Changes to a nanobody against a DUF5655 domain-containing protein

The target was a DUF5655 domain-containing protein from Acidithrix: MTDELEPISSVDMVAAALRADTSDLNLLGQALSSKLESLLPAGMVEVRREKSLSNRFSKREGKVIALTIRTNNQVLELNQDKPGHINPQISQSVKGVVISRRSVELDDWLLALASELTALAASNANARNALINLLG

The starting nanobody, numbered straight along its chain: QVQLVESGGGLVQAGGSLRLSCAASGISLRYYSLAWYRQDPGKQRALVARIGFLGSIKYDDSVKGRFTISRDNAKNTVHLQMNSLKPEDTAVYYCNAYDVLTDTNYWGQGTQVTVSS

Computed backbone of the complex, before any changes:
Amino acid sequence: MTDELEPISSVDMVAAALRADTSDLNLLGQALSSKLESLLPAGMVEVRREKSLSNRFSKREGKVIALTIRTNNQVLELNQDKPGHINPQISQSVKGVVISRRSVELDDWLLALASELTALAASNANARNALINLLG
Amino acid sequence: QVQLVESGGGLVQAGGSLRLSCAASGISLRYYSLAWYRQDPGKQRALVARIGFLGSIKYDDSVKGRFTISRDNAKNTVHLQMNSLKPEDTAVYYCNAYDVLTDTNYWGQGTQVTVSS
Repeated sequence: MTDELEPISSVDMVAAALRADTSDLNLLGQALSSKLESLLPAGMVEVRREKSLSNRFSKREGKVIALTIRTNNQVLELNQDKPGHINPQISQSVKGVVISRRSVELDDWLLALASELTALAASNANARNALINLLG
Repeated sequence: QVQLVESGGGLVQAGGSLRLSCAASGISLRYYSLAWYRQDPGKQRALVARIGFLGSIKYDDSVKGRFTISRDNAKNTVHLQMNSLKPEDTAVYYCNAYDVLTDTNYWGQGTQVTVSS
């Protein structure tokens, strides 16, 4: 019983905790960005938002139109390629050069992200504590 | 070694039903995206139904309302319930397991479904 608890090794529980029941990229992107802030080093999560004159004057943030997460050798992206359609993508990169890109289903994208978070938690105490808090 | 084995195909009259099953050995299907594809002679395999590891489901438009995909992670199986079969459903059906983490597909050997009018 010296091994880690099942929640830390349970990638599907992490993926489920990251899921939002929505096809709206703005809502999904905000939810994921909020949950990932404490789990990932600064600069690994990039959120792109709409800009408008109304938002600029009021200093309100625009809707999320893209989410990019850069890990060791992967780039995980959520983009809107049509209104109401999220296009989850996974890219492989070597020394900053993308060598492949593929579109995947959202469940698979979330699994890939959860796998990266679980791996980080195995080697980083702060990430481990943040992941435990995410699981509740 | 990884193996996917389909069963449940055969000959059935139009309007009938079949239940396809796919059992895996050498891998645990829990973390896989699972699917059924069909192949007509001389054509590439086409998606019929997919079920994600979190349970999201996608169907080809031609089978919506007639076919149901399901997974049983405890028994390491995926199934396709095929109701209200039409002659157009005649094809070889393949089980597929996709591992997004390694970008790897595993395929079964296929099972023939023949729907007579």

All structures and binding outcomes here were predicted by computer, and none was measured in an experiment.

1. The first mutant was F53L/V100N. In the binder's CDR2, F53 lay against target D12, A15 and L111, while V100 in CDR3 made a backbone hydrogen bond to target R102 and rested on D108 and L111. The pair was expected to reduce affinity sharply relative to the starting design, and no reliable complex was predicted. A smaller side chain at 53 and a polar one at 100 may both have covered the greasy L111 less well.

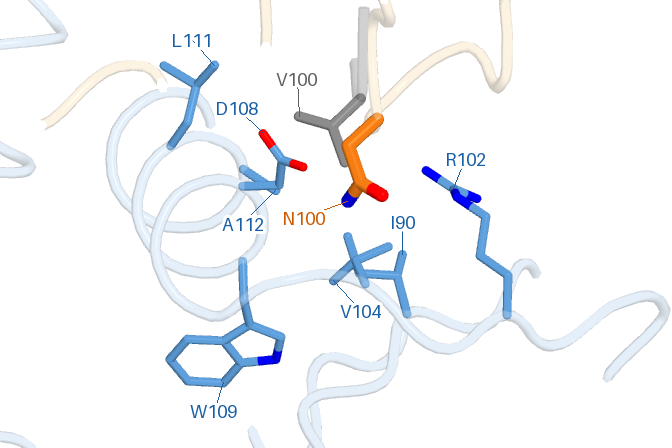
V100N overlaid on the earlier pose near target R102, D108 and L111, with the old side chain gray, the new one orange and target residues blue. Here and below, any dashes link polar atoms that lie close in one sampled model; a bond that most other predictions lack is treated as absent in the text.

2. L54N/V100K changed V100 again, along with CDR2's L54, which touched target A15, A16, R19 and D107 and hydrogen-bonded to D107 through the backbone. A large reduction in affinity was expected, and the binder's placement was uncertain. Both changes put polar groups where hydrocarbon had met the target, and lysine might also have been repelled by target R102. Either could have been responsible.

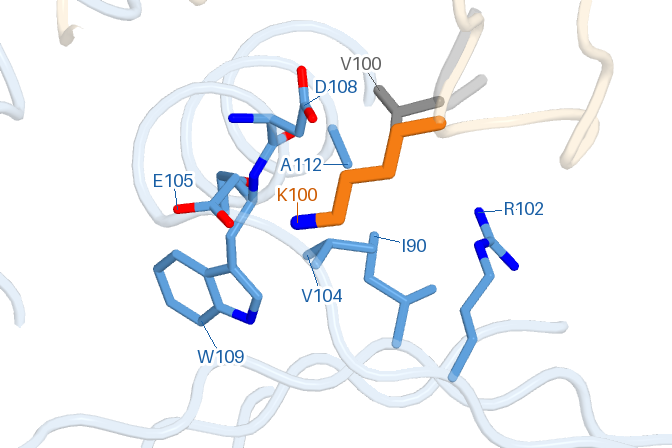
V100K overlaid on the earlier pose, near target R102, V104 and D108.

3. D103R reversed a charge in CDR3, where the aspartate leaned on target R102 and formed a salt bridge with it. On its own, this change was expected to reduce affinity greatly. There was no dependable pose to inspect, but the likely reason was simple: an attractive pair had become two neighboring positive charges.

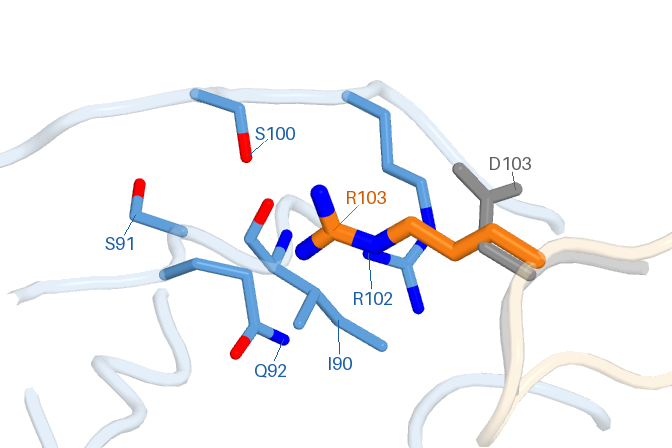
D103R overlaid on the earlier pose, near target I90, Q92 and R102.

4. G52N added a side chain to a CDR2 glycine that only grazed target D107. The expected result was much lower affinity, with no convincing binding mode. Glycine takes almost no room and allows unusual backbone angles, so asparagine may have crowded the interface or bent the loop carrying F53 and L54.

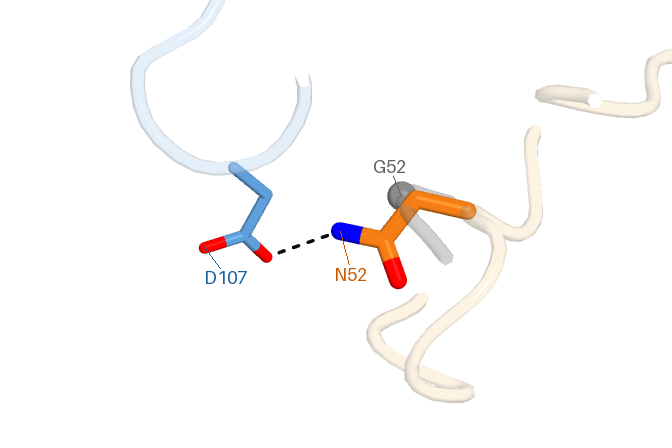
G52N beside target D107.

5. S33D/V100F combined a change at CDR1's S33, which just reached target D108, with a larger replacement for V100 against D108 and L111. Affinity was expected to drop steeply, and the complex could not be modelled with confidence. Aspartate would have brought like charges together at D108, and phenylalanine may have been too bulky for the valine's place.

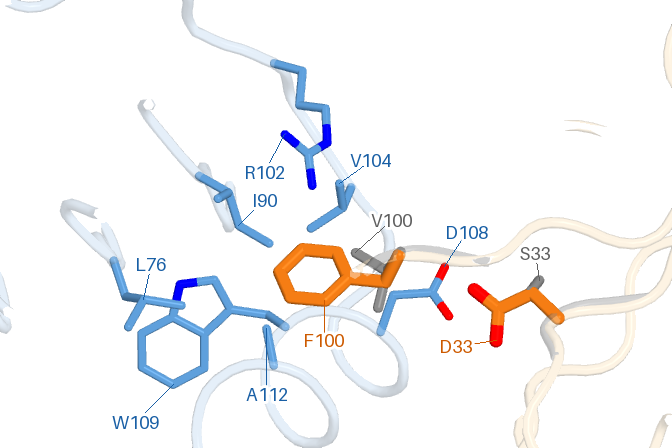
V100F and S33D overlaid on the earlier pose, near target I90, R102, V104 and D108.

6. Y31H/G52H/Y98W touched all three binding loops. Y31 rested on target D12 and L111, G52 skimmed D107, and Y98 hydrogen-bonded to R102. Together the changes were expected to reduce affinity severely, and no trustworthy pose emerged. Filling position 52 was a suspect, given mutant 4, but tryptophan also lacked the hydroxyl that Y98 could offer R102.

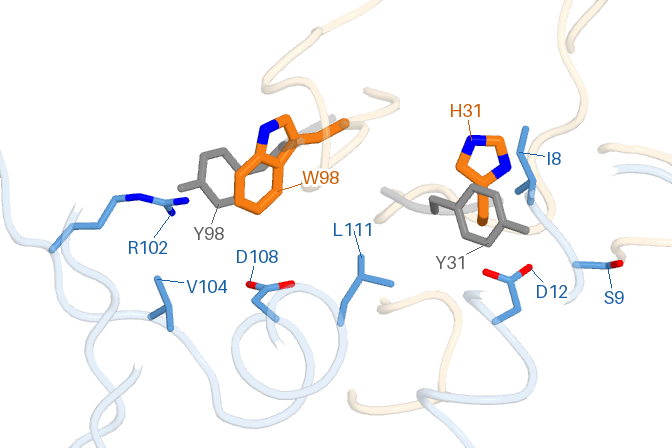
Y31H and Y98W with target D12, R102, D108 and L111.

7. S33P/K58Y replaced the serine near target D108 and the CDR2 lysine that formed a salt bridge with target E105. This mutant was expected to have far lower affinity, and its position on the target was unresolved. Proline may have distorted the end of CDR1, and tyrosine could not supply the lysine's charge, though their effects could not be separated.

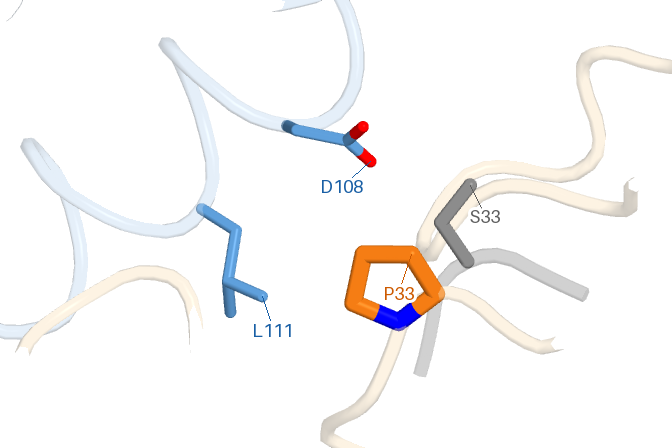
S33P near target D108 and L111.

8. R30K/D103P altered two salt-bridging residues, R30 in CDR1 opposite target D12 and D103 opposite target R102. The prediction was a large loss of affinity, without a credible complex. Lysine kept its charge, whereas proline removed one and constrained the backbone. Alongside mutant 3, that made position 103 the likelier cause.

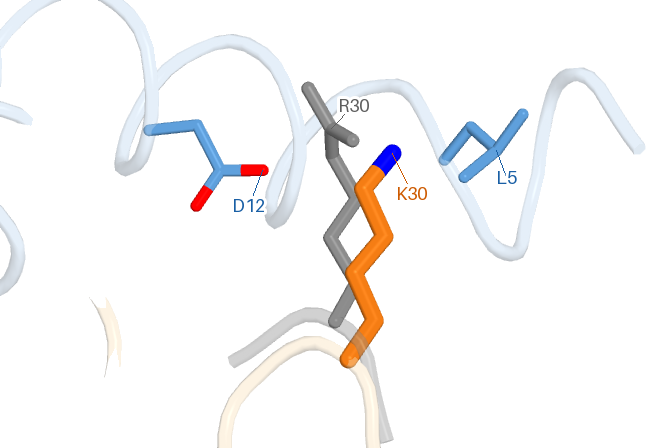
R30K near target L5 and D12.

9. R30H changed only the arginine paired with target D12. It was expected to enhance affinity, and it became the best design so far. H30 hydrogen-bonded to D12 and lay against it, and in this model the neighboring Y31 also reached target I8 and V11. The compact ring may have fitted this helix better than a long, flexible arginine, so a salt bridge seemed unnecessary here.

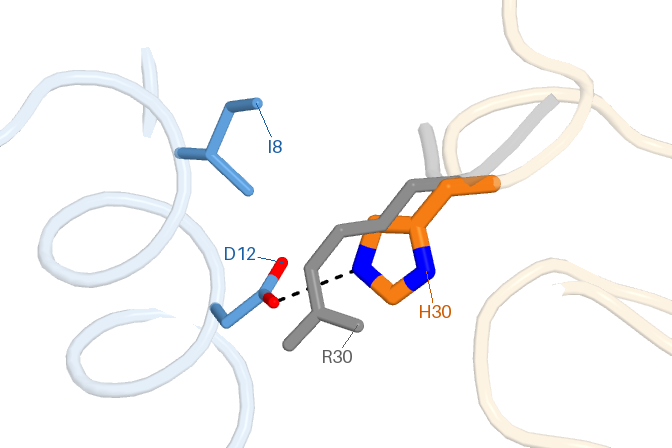
R30H with target I8 and D12.

10. On the R30H design, S33T/S56R replaced the serine near target D108 and CDR2's S56, which held target D107 through both side-chain and backbone hydrogen bonds. Affinity was expected to stay about the same, and the changes were not kept. T33 gained a hydrogen bond to D108 and binder V100 reached target V104, but R56 retained only the backbone bond to D107. The gains and the loss may have cancelled, and the arginine formed no salt bridge despite the nearby acids.

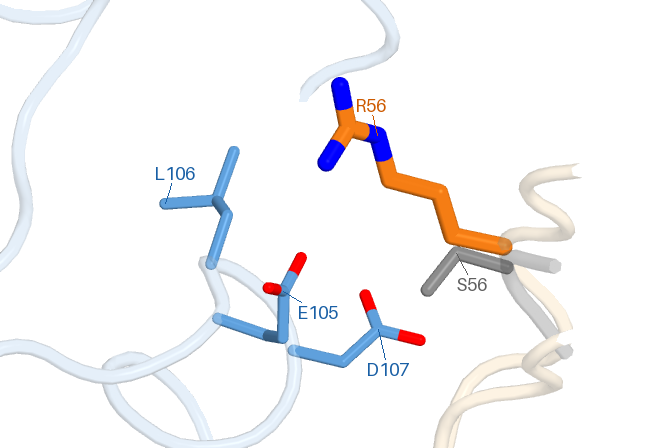
S56R beside target E105, L106 and D107.

11. H30R/Y31H/S33R reworked CDR1. H30 bonded to target D12, and S33 sat at the edge of D108. Y31 covered target I8, V11, D12 and L111, with hydrogen bonds to D12 and the I8 backbone. Compared with the R30H design, affinity was expected to fall heavily. R30 merely touched D12, H31 kept only I8 and L111, and R33 hardly reached E105 and D108. Binder L54 picked up A16, but G55 lost its backbone bond to D107. Losing both hydrogen bonds to D12 probably contributed.

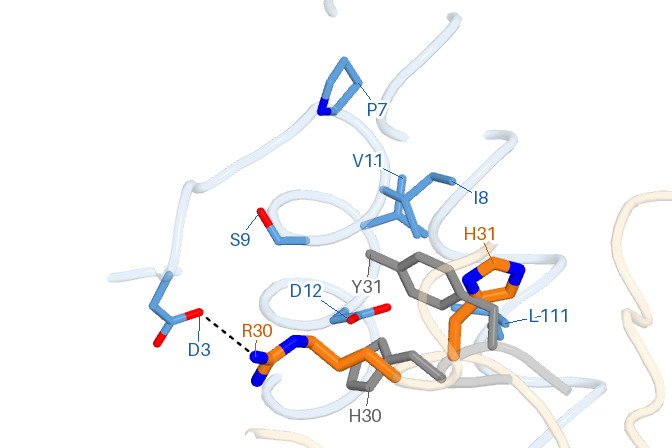
Y31H and H30R with target I8, V11, D12 and L111.

12. Y31F/S33E removed the hydroxyl from the tyrosine bonded to target I8 and D12, and put an acid in place of the serine near target D108. The two were expected to reduce affinity drastically, leaving no reliable pose. Phenylalanine could not make side-chain hydrogen bonds, and glutamate, like the aspartate in mutant 5, may have been repelled by D108.

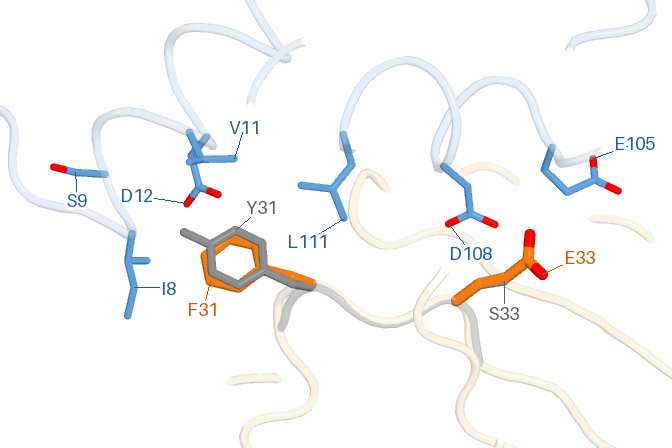
Y31F and S33E overlaid on the earlier pose, near target I8, D12, E105 and D108.

13. S33T/L54S paired the threonine from mutant 10 with a change at L54, which now lay on target R19, D107 and L110 and kept its backbone bond to D107. A major reduction in affinity was expected. T33 again bonded to D108, and S54 added a side-chain bond to D107, but the leucine's packing was gone. Binder G55 and S56 lost their backbone bonds to D107, and R50 no longer rested on target E105. Since T33 had been tolerated in mutant 10, L54S was the likelier culprit.

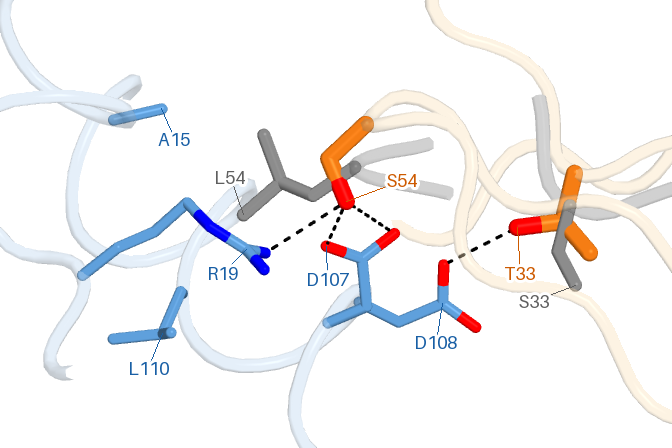
L54S and S33T with target R19, D107, D108 and L110.

14. L54G removed the side chain lying on target R19, D107 and L110, with no other change. It was expected to reduce affinity, though less than mutant 13. G54 kept just the backbone bond to D107, and binder R50 lost its salt bridge with E105. A new backbone bond from binder F53 to D108 and a contact between V100 and target V104 did not compensate. This suggested that the leucine's nonpolar bulk helped seat CDR2 between the two target helices.

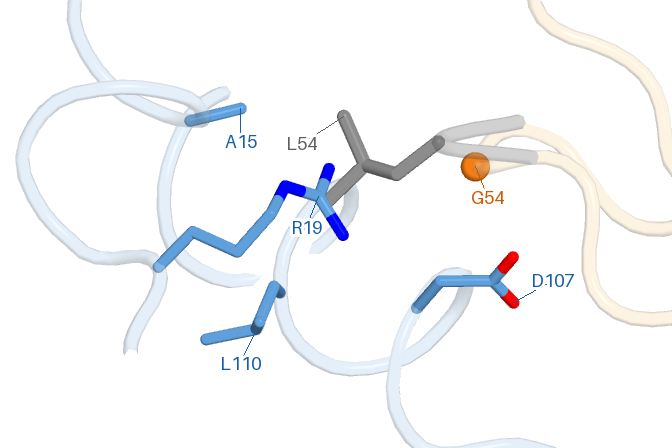
L54G with target A15, R19, D107 and L110.

15. Y31S shortened the tyrosine that spanned target I8, V11, D12 and L111 while keeping a hydroxyl. Lower affinity was expected. S31 only brushed L111 and made neither of the tyrosine's hydrogen bonds, although binder L54 gained contact with A16. Serine was probably too short to bridge D12 and L111.

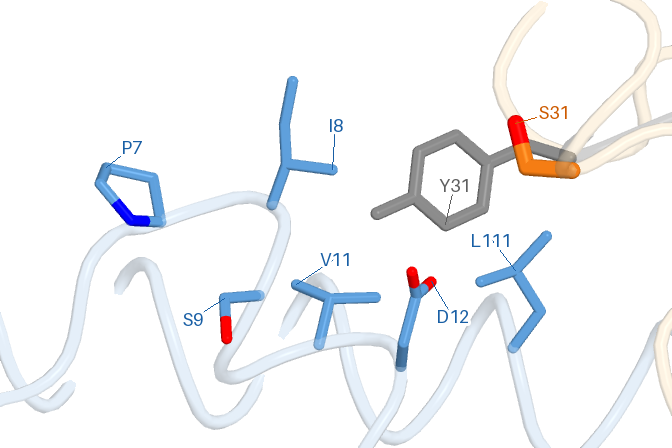
Y31S near target I8, V11, D12 and L111.

16. D99R/Y106S changed two CDR3 residues that had no consistent contact with the target. The pair was expected to enhance affinity and was carried forward with H30 as the best design so far. Neither new residue engaged the target, and binder L101 lost its contact with A112, so the contacts did not explain the gain. A change in loop shape, or a more positive charge facing an acidic surface, was possible.

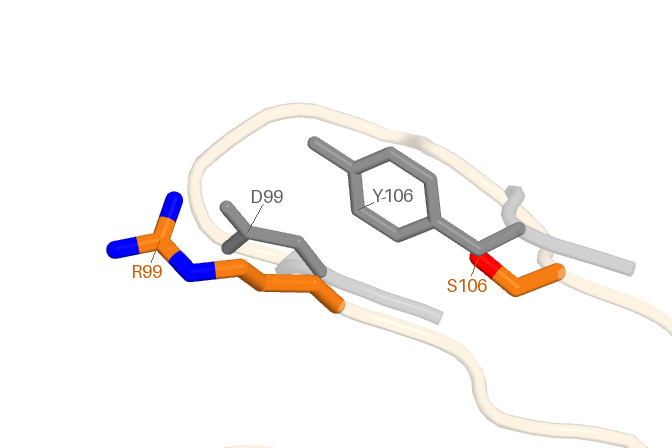
D99R and Y106S, with no target residue close enough to be drawn.

17. G26R/Y31Q/Y32K altered CDR1 of that new design. G26 and Y32 made no lasting target contacts, while Y31 at this stage hydrogen-bonded to target D12 and lay on D12 and L111. These changes were expected to enhance affinity further, and all three joined the best design so far. Q31 kept the bond to D12 and the contact with L111, while R26 and K32 stayed clear of the target. Binder F53 lost A15, L54 lost a backbone bond to R19, and K58 lost its salt bridge with E105. Glutamine apparently had the reach that serine lacked, and the added positive charge may have helped at a distance, but no single change could be credited.

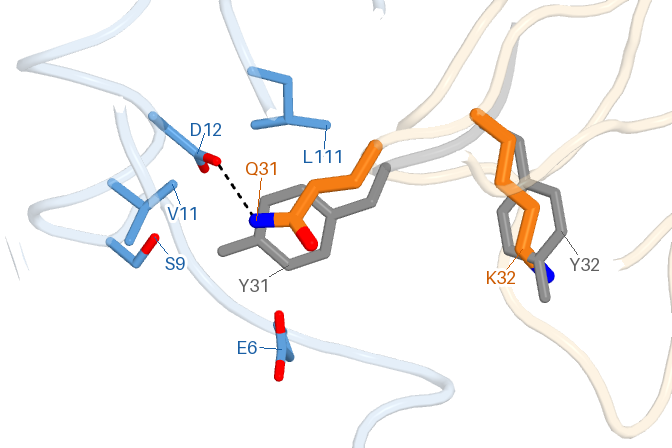
Y31Q and Y32K near target S9, V11, D12 and L111.

18. F53H/L54E/Y98D replaced three contact residues. F53 lay on target D12 and L111, L54 on A15, A16, R19, D107 and L110, and Y98 bonded to R102 while resting on D108. Against mutant 17, affinity was expected to be much reduced, and no confident placement was found. The changes stripped away nonpolar surface and set acids near D107 and D108, which probably outweighed any attraction to target R19 or R102.

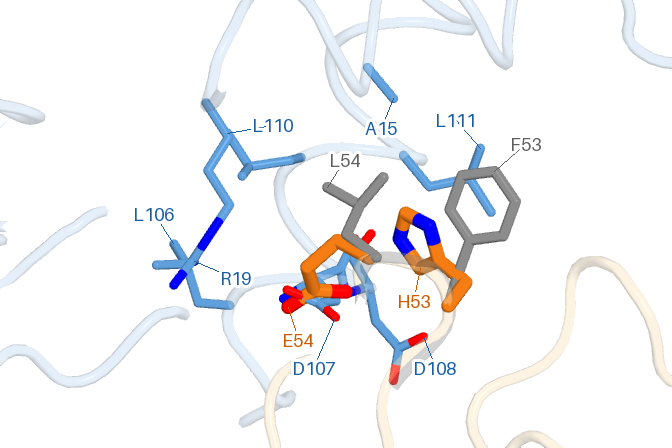
L54E and F53H overlaid on the earlier pose, near target R19, D107, L110 and L111.

The best design overall was mutant 17, carrying G26R/R30H/Y31Q/Y32K/D99R/Y106S. Its interface was modelled with confidence, and it was expected to have much higher affinity than the starting nanobody.

Final sequence: QVQLVESGGGLVQAGGSLRLSCAASRISLHQKSLAWYRQDPGKQRALVARIGFLGSIKYDDSVKGRFTISRDNAKNTVHLQMNSLKPEDTAVYYCNAYRVLTDTNSWGQGTQVTVSS

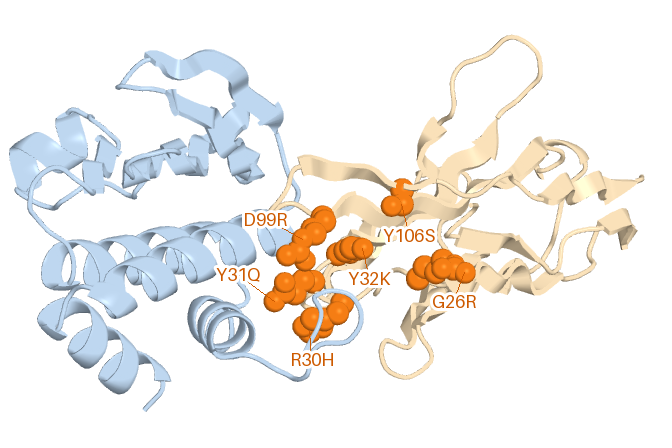
The final complex, with the target pale blue, the binder pale orange and side chains that differ from the start as orange spheres.

The predictions favored a binder that covered two target helices and the nearby strand. At target D12, they preferred histidine to arginine at binder position 30, with a side chain at 31, tyrosine or glutamine, able to hydrogen-bond to D12 and reach L111. Nonpolar F53, V100 and L101 gathered around L111, and L54 lay across A15, A16, R19 and L110. Of those four, only L54 was changed alone, so its bulk had the clearest support. Binder residues 54 to 56 hydrogen-bonded to D107, R50 paired with E105, and target R102 was held by Y98, the V100 backbone and an acid at 103.

The predictions argued against a side chain at 52, a positive charge at 103, and very small residues at 31 or 54. Less certainly, since these came in combinations, they disfavored acids near D107 and D108, anything but serine or threonine at 33, and polar or bulky replacements for V100. Added positive charge just outside the interface accompanied two of the predicted gains, although its role was never isolated.